Side-chain changes in a minibinder against an Hsp90 ATPase activator

The target is the Activator of Hsp90 ATPase AHSA1-like N-terminal domain-containing protein from Chlamydomonadales.

Target sequence, possibly one domain of the protein: MAKWGEGDPRWLVEHRDDGKNVNGWHWEEKDRKEWTKARLAELFSGLVLHELEEAAEGEPTLLKVERLKELTGDASITTRKGNKRFAVFDLTVALAWEGTVAGSSSSVRGDIRVEEVHSTGDEDDYVYSVTVEGSGAAQTKLRSLVAGSAVQSKVYGTLAQCIQELRDQA

Starting binder sequence: QLHLSESFIEEMEEFIEKYMSKGLAKELKRELRYYWEYGRLRNPEGYEMVKELVESFEEYKKEMEKRNQ

The predicted pose of the binder on its target:
């Protein structure tokens, strides 16, 4: 059934229960998801996670973030009473990585996913996971490296930089 | 330190639904429930946000009591 007037309901003015907001019960918000996506893409693009030029045969030589693959969730700056400002976010970050091992001319690719990135949490709450494309000895070595604490720490440090910049807008 | 009961949280969620935009309400409720479930300070900024939300709700309740006198 077609609706008369052919309107997107989102254009309707939201009705407020008190009609006045004189006491400030409605908090103001400013969307920052696209800013966060652009900034994470900038910080992660080409980020070197591991580099060792004289690695033994079959050991990783280079591992980089290729790009930010996806950002899901929400991020905003919210304001109470005009002067109490907070960064509010709940994000999942997906990164594409690329790496090589000594003695191989072809690269290995995969994903890093960081979930549970919340404004009220910290790194202890994050869920870090890794996938690799394909199979083989190089894939096994690189997946293990990407899953390791050194790489995770670099990824988390880069996230922390973006999060701090977002909080600084508050 | 905030110590929140389930019934208090439910009342706050109703307040949030009544006065916040849909997007903000979703995030505030998630953050409130996250804090209630884990019951600890992990992030000073998040704690301050929840504290402000509690204060906002308490001011609302006080104002509603005045209007009912």

Every structure and outcome here reflects a computed view of the interface rather than a laboratory measurement.

What does M20F+S21K+L24R do to the starting binder, our first template, or best design so far? It is predicted to weaken binding greatly. In the template, M20 and L24 rest against target W27, L24 also touches target T78, and S21 hydrogen-bonds to target E29. The variant cannot be placed reliably. Putting arginine's charge into a hydrophobic contact is a plausible cause, but the changes are not tested separately.

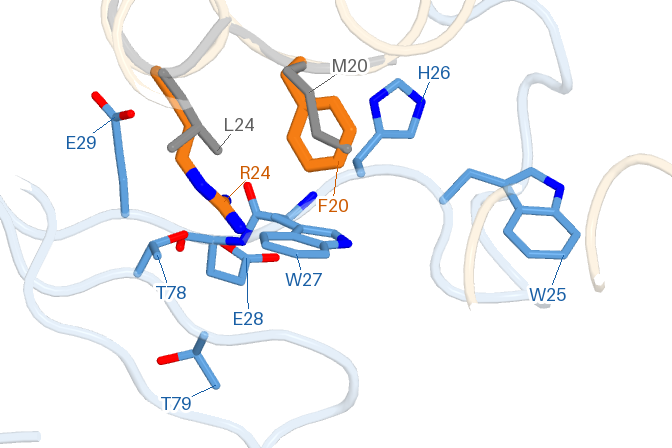
L24R and M20F laid onto the template's pose near target W27, E29 and T78, with old side chains gray, new ones orange and target residues blue. The close-ups each come from a single predicted structure, whose polar contacts are dashed; the discussion ignores those that don't recur across predictions.

How does M20I+E55Y+E59Y compare with the start? It ranks lower. I20 still meets target W27. Y55 reaches target V13 and R16, while Y59 keeps target W25 and adds N21 and G24 in a shifted pose. The salt bridges from binder E59 to target R80 and K81 disappear, and the new aromatic contacts may not repay that loss.

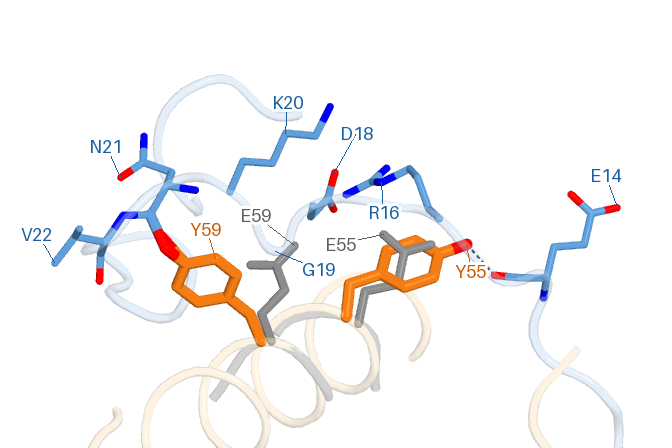
E59Y and E55Y near target R16, K20 and N21, with the old binder laid onto the new pose.

What follows from Y19L+S21K+L28F? Predicted binding is much weaker. The template's Y19 lies against target W25 and H26, and its L28 against W27, but the variant has no dependable pose to compare. S21K, which replaces the hydrogen-bond partner of target E29, recurs from the first trial and is a suspect, though it is never tried alone.

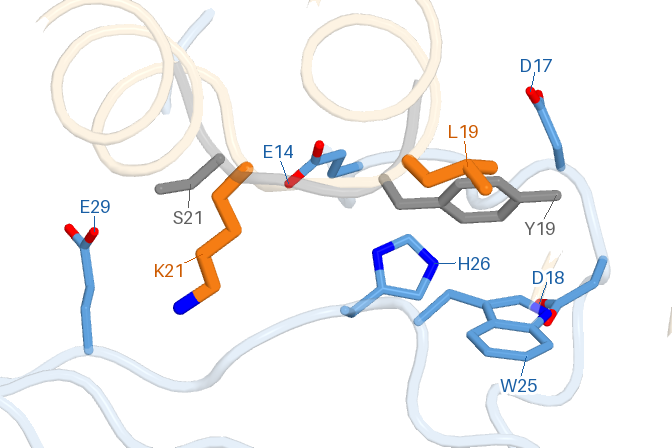
Y19L and S21K laid onto the template's pose beside target W25, H26 and E29.

Where does F15A+Y19E+R30L rank? It is a poorer predicted binder than the start. A15 and E19 still touch target W25, but without aromatic rings. L30 gives up arginine's salt bridges to target D90 and E116 and its hydrogen bond to H118. Either thinner packing around the tryptophan or the loss of a positive charge beside acidic residues could account for this.

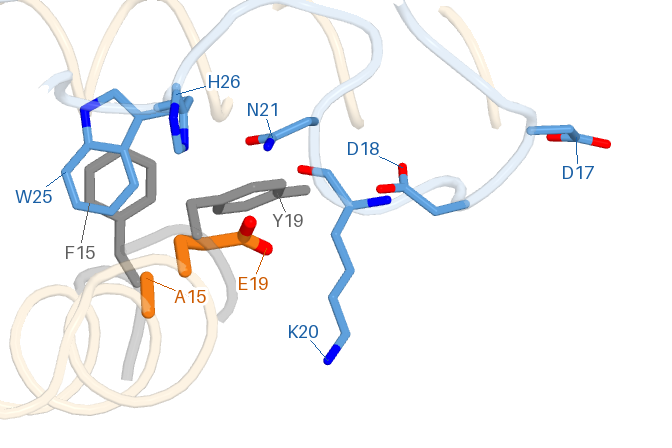
Y19E and F15A beside target N21, W25 and H26.

Does M49T+E52Y+Y60W help or hurt? It ranks far lower. T49 still touches target F86, and W60 still touches target W25. Y52 keeps its neighbours but cannot form glutamate's salt bridges to target R80 and K84. The binder shifts, and its L28 and L53 leave target W27, so the cost may come from a wider rearrangement.

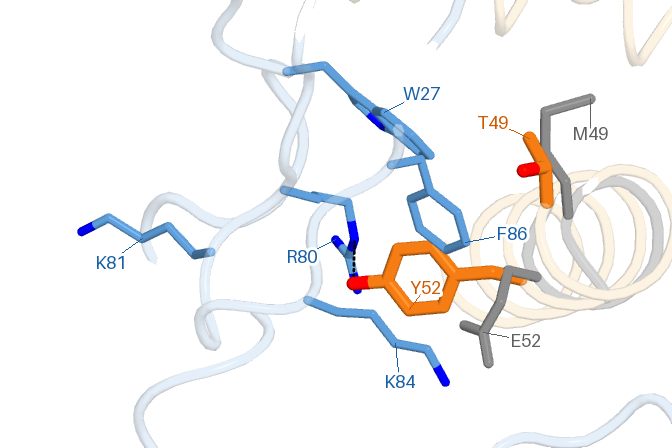
E52Y and M49T near target W27, R80, K84 and F86, with the old binder laid onto the new pose.

What is the effect of G23L alone? It is predicted to strengthen binding, and the variant becomes the template. Glycine, in the binder's second helix, only grazes target E29. Leucine reaches target D74, A75, V88 and F89, probably covering a largely hydrophobic patch of strands that glycine leaves open. Leucine also generally favors helices more than glycine does. Nearby, binder E27 gains hydrogen bonds to the backbone of target S119 and T120.

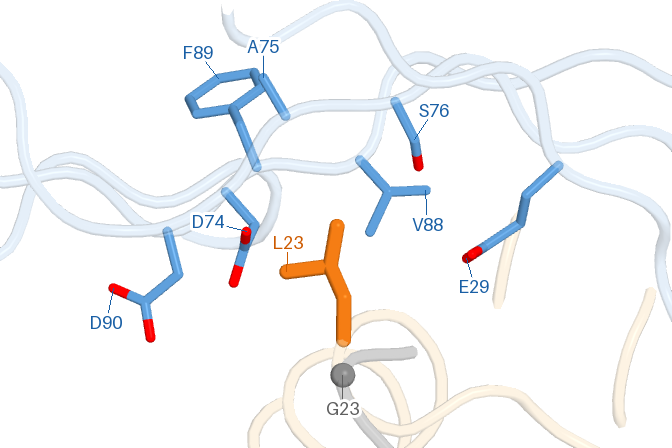
G23L near target D74, A75, V88 and F89, with the old binder laid onto the new pose.

How does this template respond to K18R+L53V+R67L? Predicted binding is about the same, so the changes are not kept. Binder K18 and R67 each lose a salt bridge to target D17, while R18 finds target V13 and E14 as the pose moves. V53 still touches target W27. The bridges may be dispensable, or the new contacts may offset them.

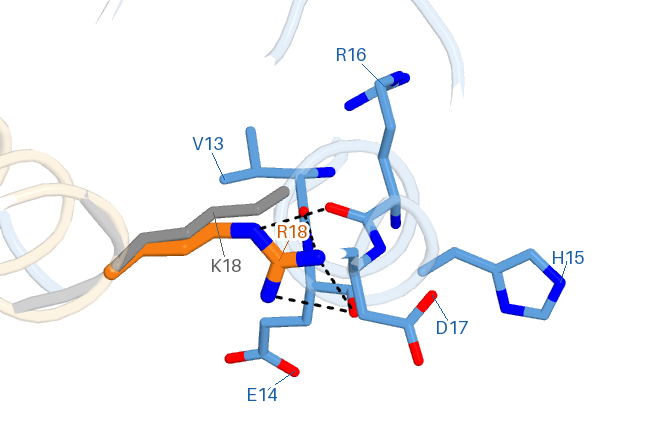
K18R near target V13, E14 and D17, with the old binder laid onto the new pose.

What about E27N+R42S+L53A? It ranks about level with the template, which stays. N27 retains target V88 and S119 but loses T120. S42 trades a salt bridge with target D125 for a hydrogen bond to the T120 backbone, and A53 still reaches target W27. Smaller side chains seem tolerable at these positions, at least together.

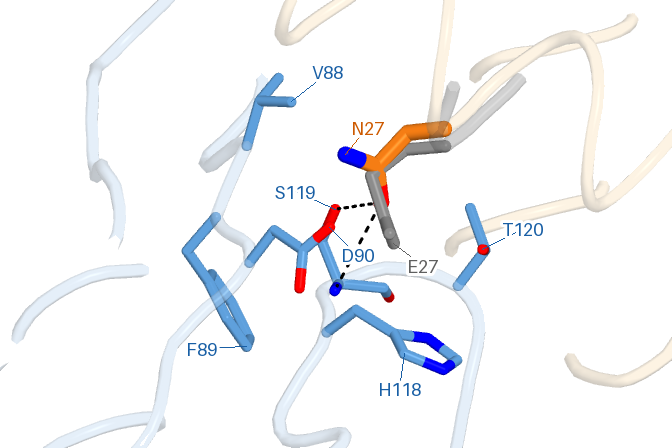
E27N beside target V88, D90, S119 and T120.

How does L24T+S56Y fare? It is a far poorer predicted binder. Template L24 sits against target W27, T78 and V88, and S56 against target R80. No trustworthy pose emerges for the variant. Threonine may supply too little hydrophobic surface, or tyrosine may crowd a space that suits serine.

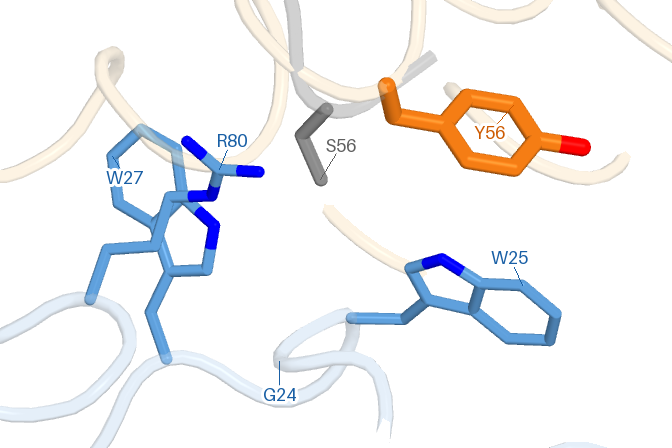
S56Y laid onto the template's pose near target W25, W27 and R80.

What happens with K26L+L53R? Predicted binding is much weaker. Binder K26 had paired with target D90 and L53 had leaned on target W27, and the variant's placement is too uncertain to read. Since valine and alanine are tolerated at 53 in other combinations, arginine's length and charge may be the trouble, although removing the lysine could matter too.

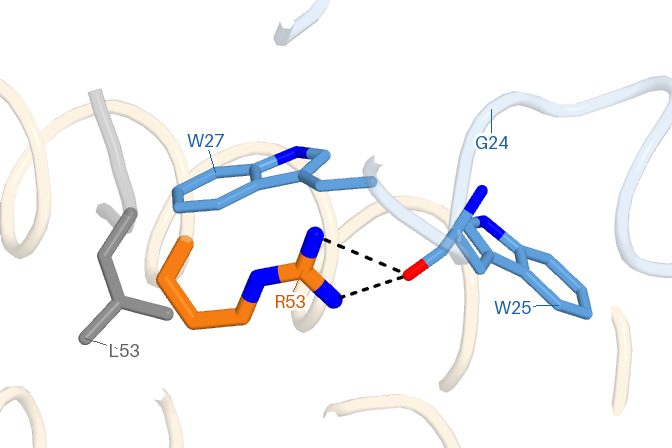
L53R near target G24, W25 and W27.

What does M49S do by itself? It is predicted to weaken binding. Methionine lies against target F86, whereas the short, polar serine makes no lasting contact. The pose moves, and binder F15 and Y19 lose target W25. This suggests that hydrophobic contact from the third helix helps hold even the first helix in place.

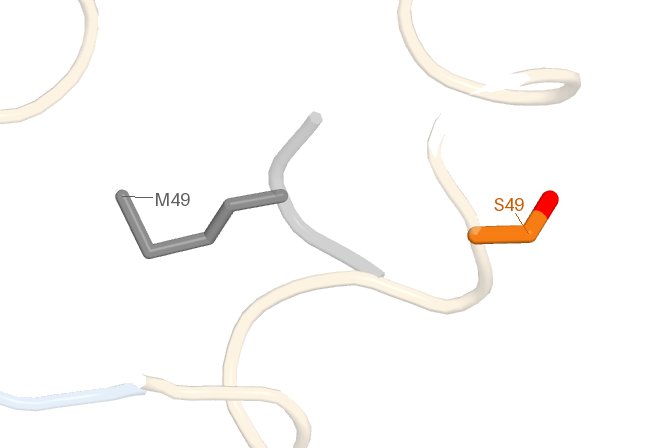
M49S, with the old binder laid onto the new pose and no target residue near enough to draw.

Where does E17R+E45I+R67L stand? It ranks higher and becomes the template. Binder position 17 has no persistent contact before or after, I45 touches target R167 as glutamate did, and L67 drops a salt bridge to target D17. Elsewhere, binder K26 settles against target D90, and E31 and M49 gain contacts with target T120, while other bonds are lost. These contacts do not clearly explain the gain, and no single change can take the credit.

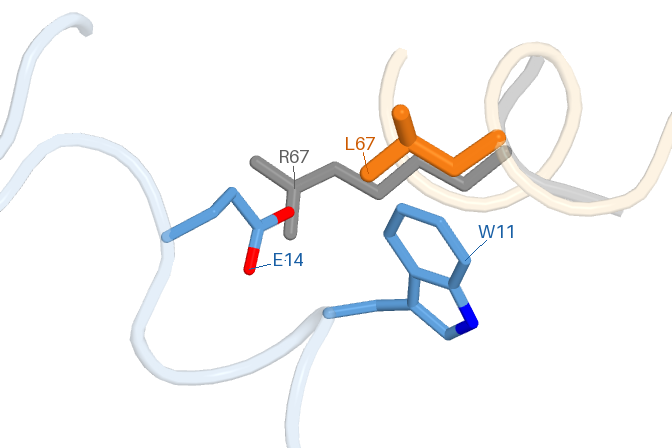
R67L near target W11 and E14, with the old binder laid onto the new pose.

How does E27Y affect the new template? The variant ranks far lower. Glutamate hydrogen-bonds to target H118, S119 and T120, despite lying near the negative charge of D90. Tyrosine loses those bonds and presses against D90 and H118. The binder shifts, breaking the salt bridge from its R30 to target D90. Given that asparagine is tolerated, the ring is probably too bulky here.

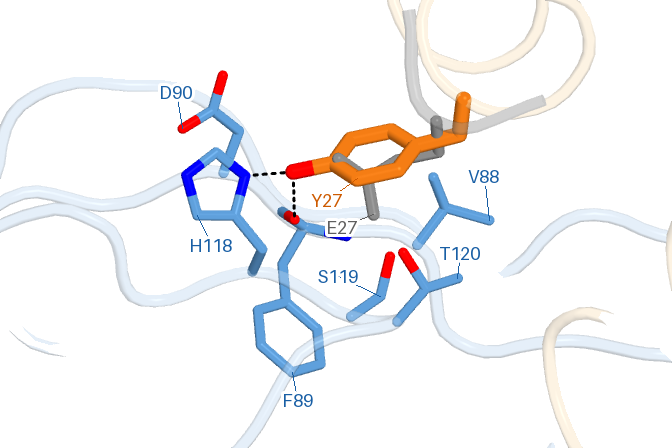
E27Y beside target D90, H118, S119 and T120.

And what of E27A+P44E+L53A? Predicted binding is essentially unchanged, and the template stays. A27 only brushes target V88 and S119, binder position 44 has no steady partner, and position 53 skims target W27 with either side chain. The pose shifts, yet losing glutamate's hydrogen bonds brings no net cost in this combination, which supports bulk as tyrosine's problem.

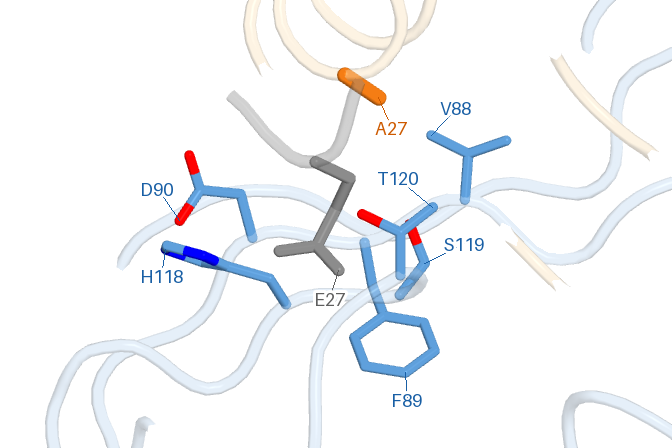
E27A beside target V88, D90 and S119.

Which way does L24F move the design? It gives a poorer predicted binder. Phenylalanine keeps leucine's contacts with target W27, T78 and V88 and adds F86. However, the pose shifts, binder E52 loses its salt bridges to target R80 and K84, and binder K26 no longer rests on target D90. The larger ring seems to gain local contact at the expense of the overall fit.

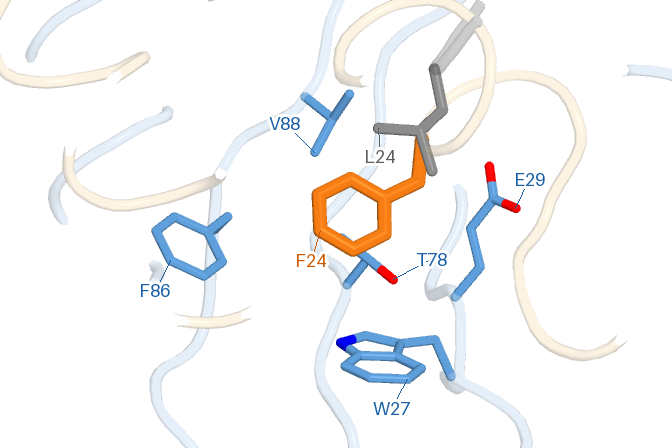
L24F among target W27, T78, F86 and V88.

What comes of E27A+W36K? Predicted binding is stronger, and both changes are carried forward. A27 sheds glutamate's hydrogen bonds but also removes a negative charge beside target D90. Binder position 36 has no stable target contact in either form. Farther off, binder S56 gains hydrogen bonds to target W27 and the W25 backbone. Relief of repulsion may help, but the earlier combination containing E27A ranks level with the same template, so neither change can be credited alone.

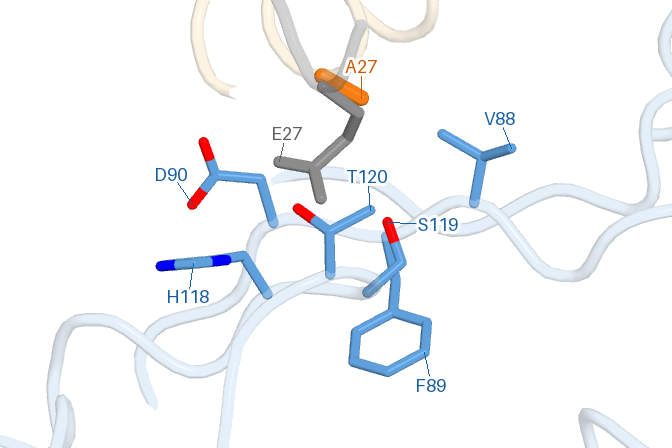
E27A near target V88, D90, S119 and T120.

How does L23M+K66Y compare with this template? It ranks lower. M23 keeps target D74 and A75 and adds S76, but leaves V88 and F89 as the binder shifts. Neither side chain at binder position 66 engages the target steadily. The likelier explanation is that branched leucine fits the hydrophobic patch better than flexible methionine.

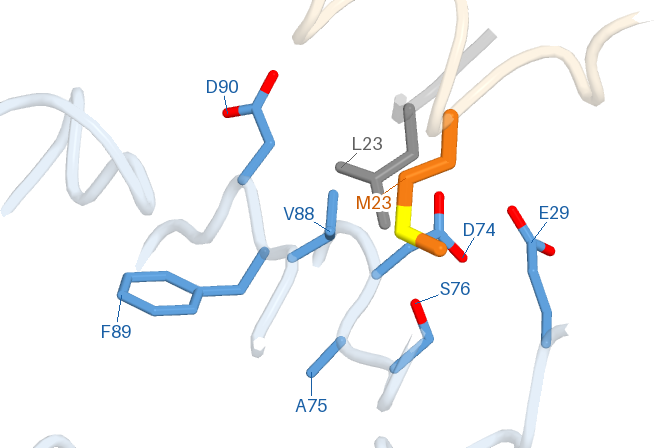
L23M near target D74, A75, S76, V88 and F89.

What is the result of R30M+E52D+K66A? It is predicted to weaken binding sharply. Template R30 pairs with target D90 and touches H118, while E52 bridges to target R80 and K84 and lies against W27 and F86. Methionine removes a charge and aspartate shortens the reach of another, but without a reliable pose the cause remains open.

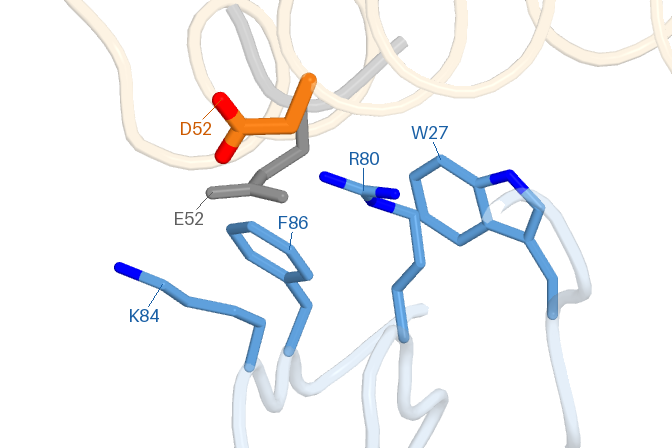
E52D laid onto the template's pose near target W27, R80, K84 and F86.

What does E52A do on its own? It ranks about the same and is not adopted. Alanine still touches target W27 and F86 but loses the salt bridges to R80 and K84. In the shifted pose, binder E48 reaches target F86 and R30 hydrogen-bonds to target H118. The E52 bridges thus appear replaceable, so their loss alone is unlikely to explain the earlier setbacks.

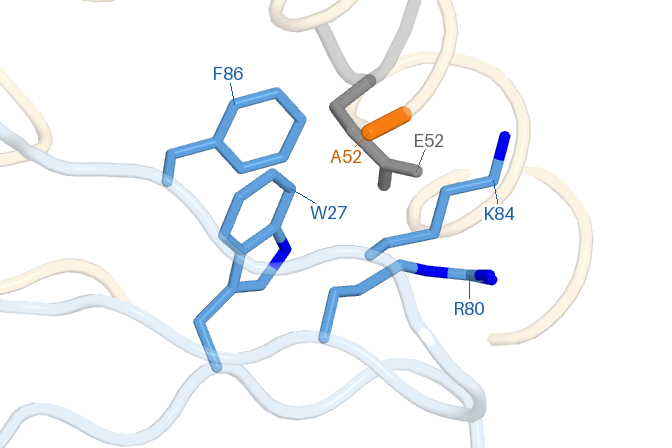
E52A beside target W27, R80, K84 and F86.

The best design overall is the start with E17R+G23L+E27A+W36K+E45I+R67L. It ranks far higher than the start, and its interface is predicted with confidence.

Final sequence: QLHLSESFIEEMEEFIRKYMSKLLAKALKRELRYYKEYGRLRNPIGYEMVKELVESFEEYKKEMEKLNQ

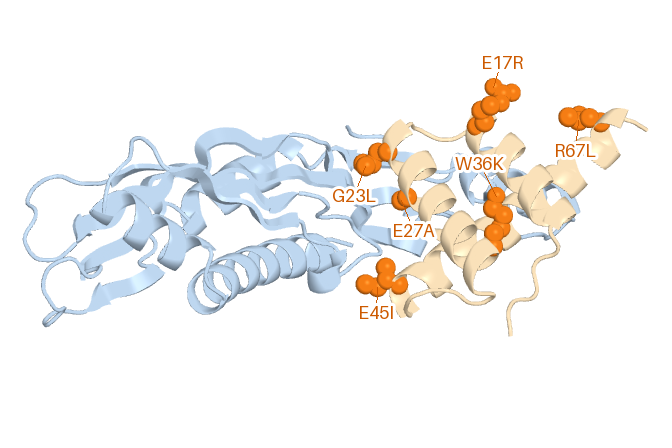
The whole final complex, with the target pale blue, the binder pale orange and side chains that differ from the start as orange spheres.

The predictions favor a hydrophobic centre of well-sized binder side chains: L23 on target A75, V88 and F89, L24 on target W27 and T78, and M49 on target F86. Single changes support each of these positions. Around them, binder F15, Y19 and Y60 cover target W25, M20 meets target W27, and the small polar S21 and S56 supply hydrogen bonds. Positive K26 and R30 face target D90, and negative E59 faces target R80 and K81, though the evidence for these surrounding positions comes only from combined changes.

The predictions accept alanine at binder positions 27 and 52, and smaller hydrophobic residues at 53 in the combinations tried. They disfavor phenylalanine at 24, tyrosine at 27 and serine at 49. Less certainly, they also argue against placing arginine beside target W27, putting lysine at binder position 21, or removing the positive charges that face target D90.